# Minibinder design review: a Bacillota thioredoxin

The target is thioredoxin from a Bacillota bacterium, a member of a family of small proteins that carry out thiol–disulfide exchange.

Target sequence: MIALDKETWEQHIPNSTGWVVVDFWGPRCKPCLELMPEMERLAEKYGDKMTFYSLDTSKAMRLAISQGVMSLPVIAFYHNGEKKDELSGEFTAEDVEKKILELLG

The site combines a helical stretch, which includes Met61, Arg62, Ile65 and Ser66, with two loop segments, Gly26 to Cys29 and Gly68 to Leu72. It offers both nonpolar side chains, such as Met61 and Met70, and the positive charges of Arg28 and Arg62. The starting design is a helical minibinder of 79 residues that meets it mainly through helices 1 and 4.

Starting sequence: SDRERAEAVLDYLADLLESGELKEFAKDPEAFRRFMRRLRRLAERLAEEKAEEIAEELREFADQAERWLDREERRRRRR

Backbone model:
Amino acid sequence: MIALDKETWEQHIPNSTGWVVVDFWGPRCKPCLELMPEMERLAEKYGDKMTFYSLDTSKAMRLAISQGVMSLPVIAFYHNGEKKDELSGEFTAEDVEKKILELLG
Amino acid sequence: SDRERAEAVLDYLADLLESGELKEFAKDPEAFRRFMRRLRRLAERLAEEKAEEIAEELREFADQAERWLDREERRRRRR
């Protein structure tokens, strides 16, 4: 996955075309860290159909909250720069893949 | 120093966001807004002591957190 920060977010997300997946995570979020290997696998599997980014919220809290992220983990889905959907709370990598397939459908 | 204390507060806020406790805290809107006012007062002290970068971080956090709460409250009324 491509790591974003608050500066590169503005360069990539608002002007993106097609499907974008953003993994909001933090170093103190154990479920985020456990999900990360699965997200890297999905990024390899679907990388030619969607662009996968990650954002360390501990270094970009204002940005995360502006996107409606108030707890972790969150996987958010954008299409042509517009947020379309998200997974939050309790979810698995299987749930993420199901959502990917639904959106690509 | 006040700068070091403010940095510890930012780390604490990151912990709250990452654990989901910030969202749980927001379930008491009065207490949540009271806490954000305390963050803004700390930001004012830091600005007076020329720690403007940290002061801005605290103000922006509080602003975004309250905007989220306002949107959440409006969304709930429409359901």

All structures, and every gain or loss in binding, are computed predictions that no measurement has confirmed. Each trial makes one replacement in the best design so far, called the reference, and is judged against it.

## Trial 1: E57D

Binder Glu57, on helix 4, forms a salt bridge with target Lys6. By the model's reckoning, the E57D variant is a weaker binder than the reference, so Glu57 stays. The variant cannot be placed reliably on the target. Aspartate keeps the charge but is one methylene shorter, and may reach the lysine less easily.

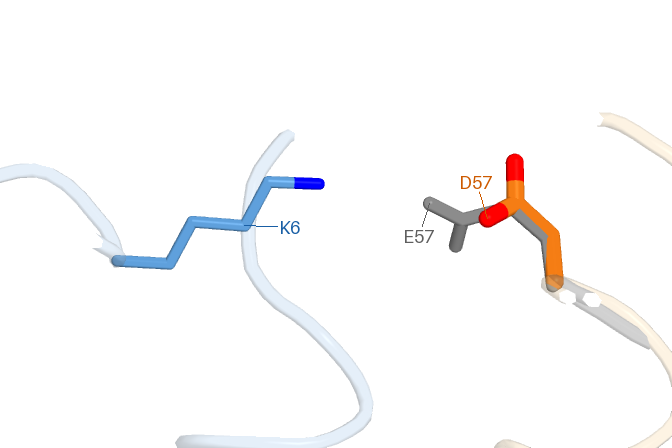
E57D laid onto the earlier design's pose near target Lys6, with the old side chain in gray, the new one in orange and the target residue in blue. These views use one predicted model apiece and draw its polar contacts as dashes; the text follows the consensus of the predictions, so the two can differ.

## Trial 2: F61L

Binder Phe61, also on helix 4, rests against target Met61 and Ile65. Swapping in F61L is predicted to give a much stronger binder, and the variant becomes the reference.

Leu61 keeps only the contact with target Met61, but elsewhere binder Leu17 gains a backbone-to-backbone hydrogen bond with target Leu72, and binder Phe32 meets target Met70. The smaller, still nonpolar side chain probably lets the rest of the binder settle against that target loop.

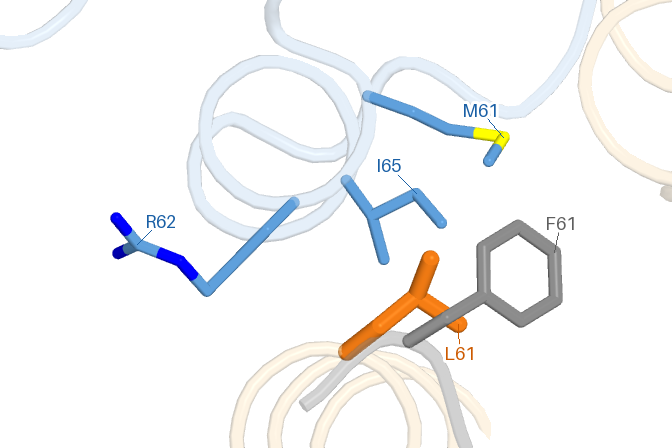
F61L with target Met61, Arg62 and Ile65.

## Trial 3: A65V

Binder Ala65, on helix 4, only grazes target Ile65. The A65V variant's predicted affinity is far lower than that of the reference, and alanine is kept. No dependable bound arrangement emerges. Valine's branched side chain may need more room than the position offers, and it also suits a helix less well than alanine.

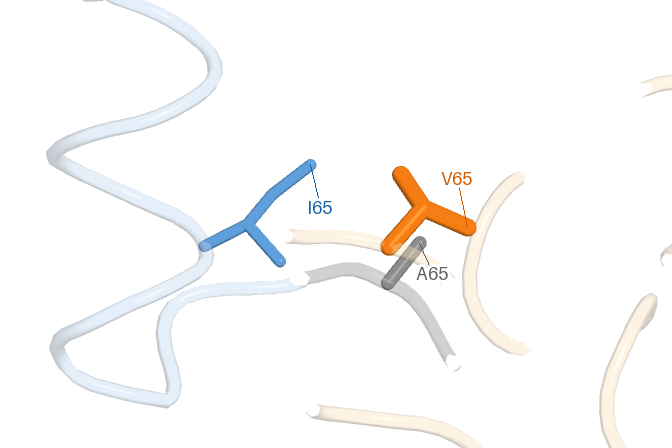
A65V beside target Ile65.

## Trial 4: L13Y

Binder Leu13, on helix 1, lies against target Met61. The model rates the L13Y variant a much weaker binder than the reference, so Leu13 remains. The variant's placement is too uncertain to assign contacts. A rigid ring with a polar hydroxyl plausibly fits poorly in a nonpolar space that accommodates leucine.

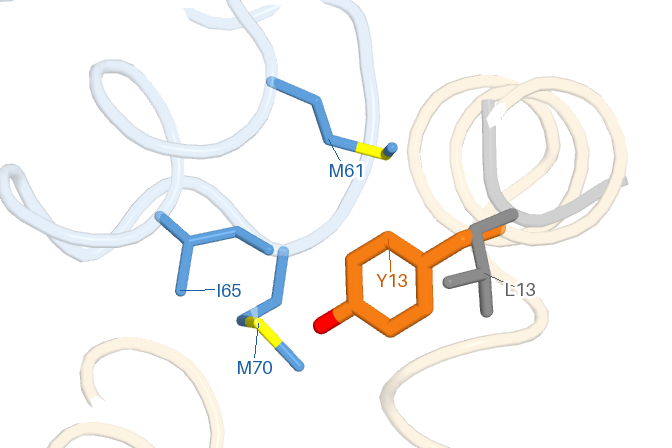
L13Y laid onto the earlier design's pose, with target Met61, Ile65 and Met70.

## Trial 5: L61E

Binder Leu61, carried forward from trial 2, makes a nonpolar contact with target Met61. Introducing L61E is expected to weaken binding greatly, and the reference is unchanged. The model finds no convincing pose for the variant. Although target Arg62 is nearby, the likely problem is the cost of taking a carboxylate out of water and into a hydrophobic contact.

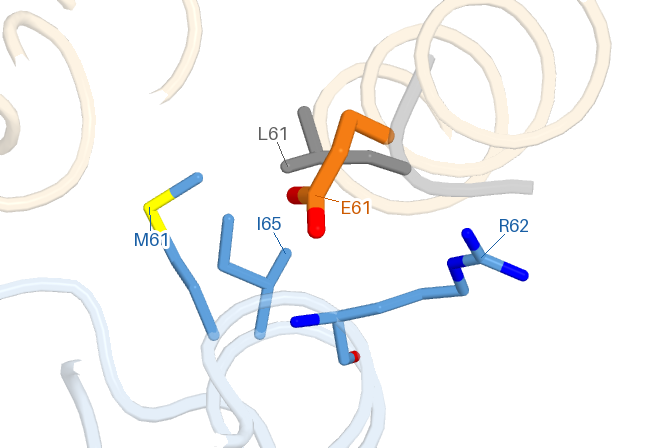
L61E with target Met61, Arg62 and Ile65.

## Trial 6: L13W

This replacement puts tryptophan where binder Leu13 touches target Met61. Computed affinity for the L13W variant falls far below the reference's, so leucine again stays. There is no trustworthy complex to inspect. With tyrosine and tryptophan faring alike, aromatic bulk is a more likely explanation than tyrosine's hydroxyl alone.

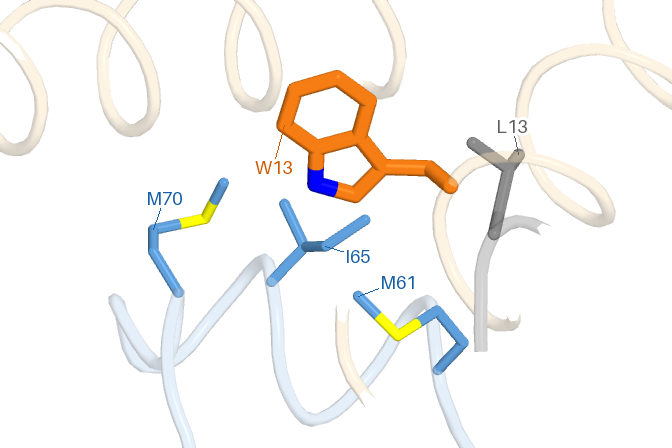
L13W with target Met61, Ile65 and Met70.

## Trial 7: L17F

Binder Leu17, on helix 1, touches target Thr57, Met61, Met70 and Ser71, and its backbone hydrogen-bonds to that of target Leu72. As modelled, the L17F variant binds far more weakly than the reference and is set aside.

Phe17 touches target Thr57, Met61, Ile65, Val69, Met70 and Leu72, but the backbone hydrogen bond is gone. Binder Asp11 also loses a salt bridge with target Arg28, and binder Leu13 parts from target Met61. The ring seems to make room for itself by displacing the helix, so broader local contact comes at the expense of the overall fit.

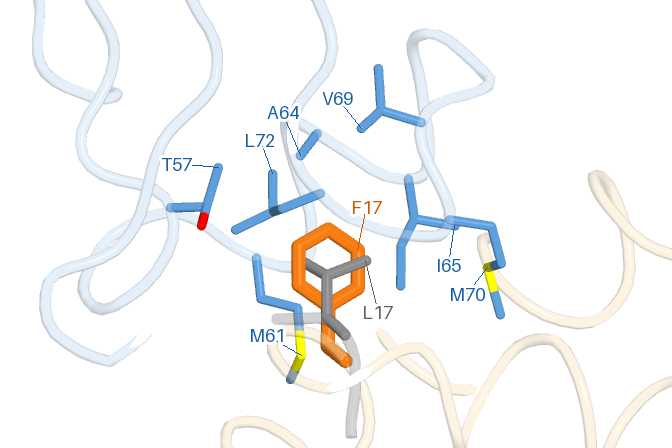
L17F among target Thr57, Met61, Ile65, Val69, Met70 and Leu72.

## Trial 8: A65N

Asparagine replaces binder Ala65, whose methyl group lightly brushes target Ile65. Swapping in A65N is predicted to leave a much weaker binder, so Ala65 is retained. How this variant would sit on the target is unresolved. Like valine, asparagine is larger than alanine and less favorable in a helix, and its polarity may add to the cost.

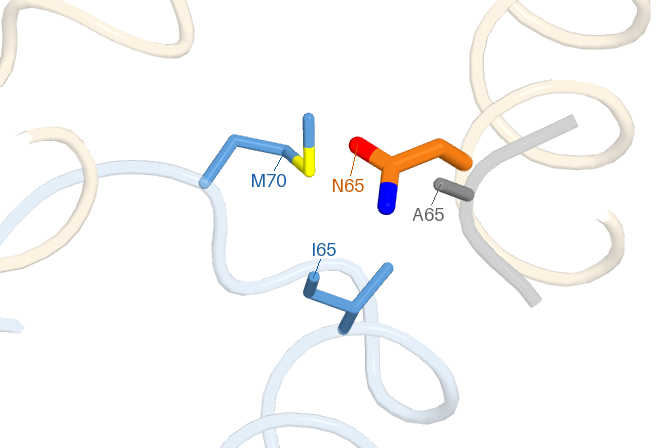
A65N with target Ile65 and Met70.

## Trial 9: Q64E

Binder Gln64, on helix 4, lies against target Arg62, Ile65 and Ser66. The Q64E variant's predicted affinity is higher than the reference's, and it becomes the new reference, carrying F61L/Q64E.

Glu64 keeps those contacts and adds a salt bridge with target Arg62. Binder Ala14 now also touches target Met61, and binder Leu61 reaches target Arg62. Glutamate has nearly the shape of glutamine, so it probably supplies a complementary charge without spoiling the fit.

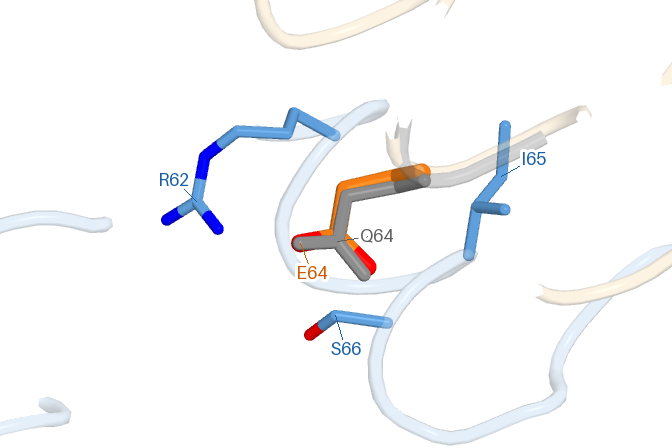
Q64E with target Arg62, Ile65 and Ser66.

## Trial 10: E60D

Binder Glu60, a helical turn from Glu64, both touches target Arg62 and forms a salt bridge with it. By the model's reckoning, the E60D variant is about as good a binder as the reference, which keeps Glu60.

Asp60 still touches target Arg62 but loses the salt bridge. Binder Leu61 also loses contact with that arginine, while binder Lys23 gains one with target Ser71. The bridge from position 60 appears dispensable here, perhaps because binder Glu64 already pairs with the same charge.

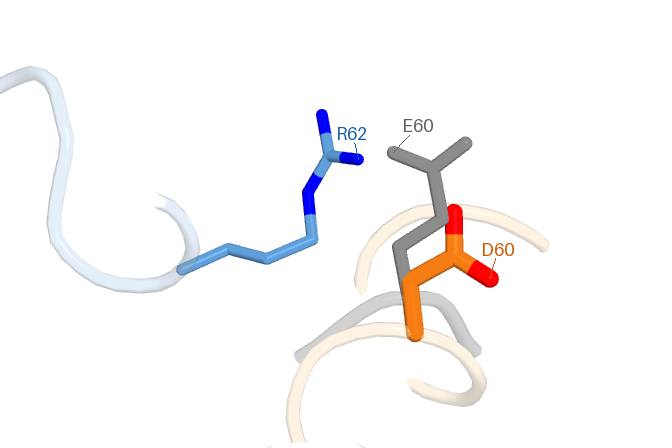
E60D beside target Arg62.

## Trial 11: A65S

Serine adds just a hydroxyl to binder Ala65, at the fringe of target Ile65. Making the A65S replacement is expected to weaken binding, and it is not carried forward.

Ser65 likewise only skims target Ile65, while target Met61 loses binder Leu17 and gains binder Leu10 as a neighbor. The predicted penalty is milder than for valine or asparagine, which fits a limit on size. Serine's polarity and lower helix propensity may explain the cost that remains.

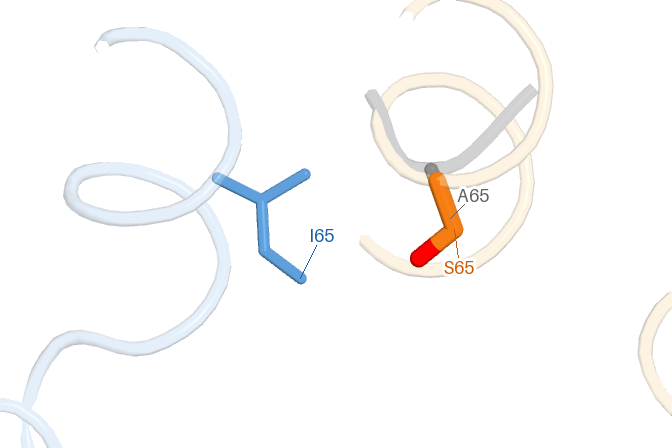
A65S beside target Ile65.

## Trial 12: D15S

Binder Asp15, on helix 1, forms a salt bridge with target Arg28 in the starting design but hardly reaches it in the current reference. The computed affinity of the D15S variant is higher, making F61L/Q64E/D15S the reference.

Ser15 sits against target Arg28 and binder Lys23 picks up target Ser71, although binder Glu18 loses its hydrogen bond to the backbone of target Cys29. Binder Asp11 and Glu18 both pair with the arginine, so another carboxylate may only crowd like charges, whereas a small neutral residue can tuck in close.

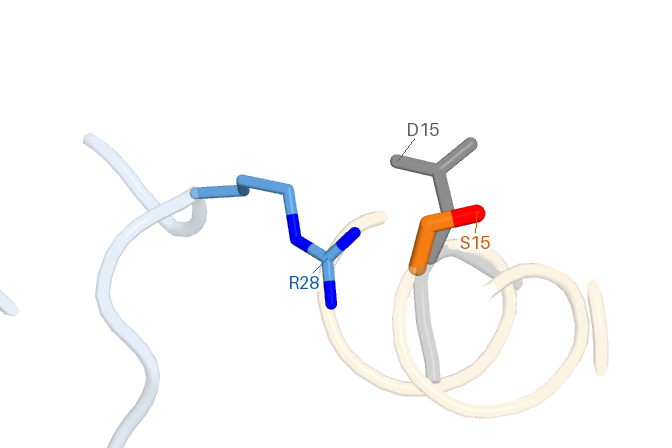
D15S beside target Arg28.

## Trial 13: L61F

Binder Leu61 now touches target Met61 and Arg62, and this replacement restores the starting phenylalanine. The model makes the L61F variant a far weaker binder than the reference, so Leu61 stays.

Phe61 again meets target Met61 and Ile65, and binder Glu18 regains its bond to the target Cys29 backbone. However, binder Ala14 leaves target Met61, binder Ser15 leaves target Arg28, and the backbone bond from binder Leu17 to target Leu72 breaks. This mirrors trial 2 and supports the inference that a ring here keeps helix 1 from seating fully.

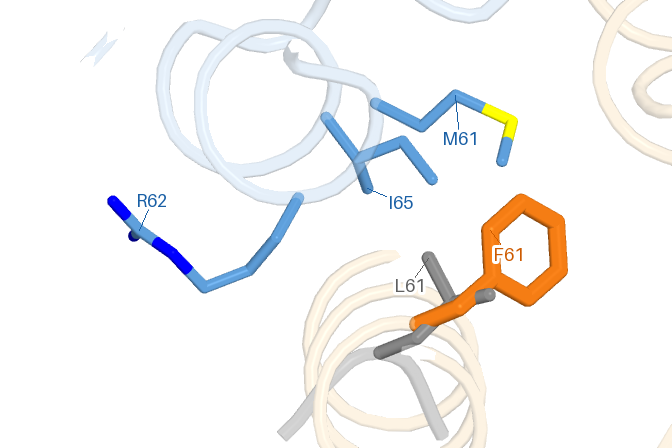
L61F with target Met61, Arg62 and Ile65.

## Trial 14: A6G

Binder Ala6, early in helix 1, has no lasting contact with the target. Swapping in A6G is predicted to leave a weaker binder, and alanine is kept.

Gly6 makes no steady contact either, yet binder Leu17 loses its backbone bond with target Leu72, and binder Leu61 loses target Arg62. Contacts at position 6 cannot explain this. Glycine's flexibility may destabilize the helix and so disturb the interface from a distance.

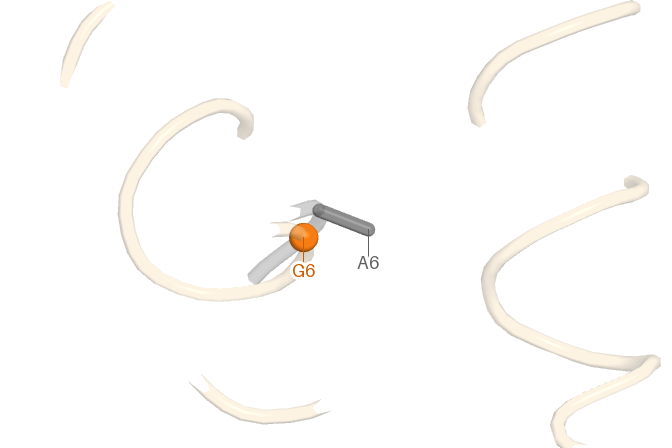
A6G, with no target residue close enough to be drawn.

## Trial 15: A65E

Here glutamate takes the place of binder Ala65 and its marginal contact with target Ile65. The A65E variant's modelled affinity is far lower than the reference's, and the reference stands.

Glu65 makes fuller contact with target Ile65. Meanwhile binder Leu17 trades packing against target Leu72 for Ser71, binder Ala14 loses target Met61, and binder Lys23 loses target Ser71. Glutamate is comfortable in helices, so helix propensity alone is unlikely to explain this position. A tight, nonpolar space fits all the replacements tried here.

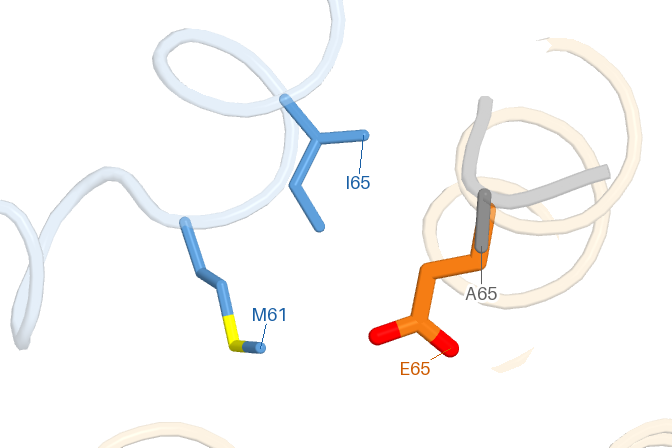
A65E with target Met61 and Ile65.

## Trial 16: L17D

Binder Leu17 now nestles among target Met61, Ile65, Met70 and Leu72, with its backbone hydrogen-bonded to that of Leu72. By the model's estimate, the L17D variant is a much weaker binder than the reference, and Leu17 is retained. The variant has no well-defined position on the target. Aspartate probably gives up the hydrophobic packing while placing a charge among nonpolar side chains.

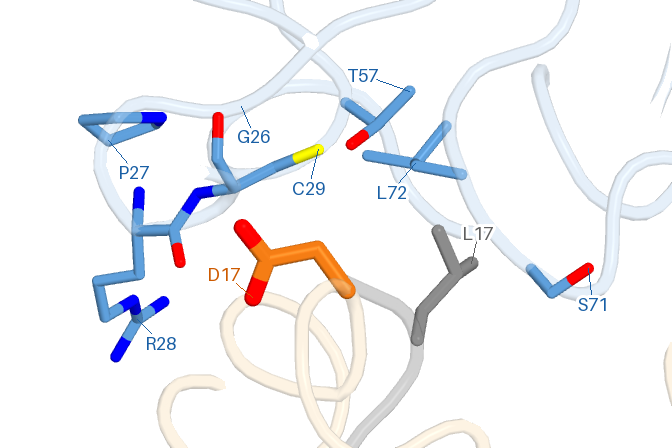
L17D laid onto the earlier design's pose, with target Gly26 to Cys29, Thr57, Ser71 and Leu72.

## The final design: D15S/F61L/Q64E

The best design overall is the reference set in trial 12. It is predicted to bind far better than the starting design, and its interface is modelled with confidence.

Final sequence: SDRERAEAVLDYLASLLESGELKEFAKDPEAFRRFMRRLRRLAERLAEEKAEEIAEELRELADEAERWLDREERRRRRR

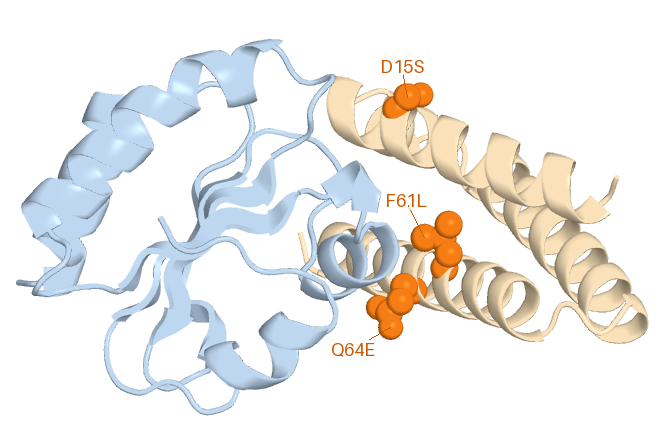
The whole final complex, with the target in pale blue, the binder in pale orange and the side chains changed by D15S/F61L/Q64E as orange spheres.

## What this target wants from a binder

The predictions favor a core of leucines at binder positions 13, 17 and 61, gathered around target Met61. Leu17 also reaches target Ile65, Met70 and Leu72, and its backbone hydrogen bond with Leu72 accompanies the favored designs. Binder Leu22, Lys23, Phe32 and Trp68 cover target Met70, though their side-chain preferences are untested.

Around this core, the predictions favor selective use of negative charge. Glutamate at binder position 64 pairs with target Arg62, and with it present, position 60 accepts either glutamate or aspartate. At target Arg28, binder Asp11 and Glu18 supply the salt bridges, while position 15 does better as serine than as aspartate. Glutamate is preferred to aspartate at binder position 57, although its starting bridge to target Lys6 is not part of the final interface.

The predictions also favor alanine at binder positions 65 and 6, despite their having little or no contact with the target. They argue against larger or more polar residues at 65, glycine at 6, aromatic rings at 13, 17 or 61, and acidic side chains at 17 or 61.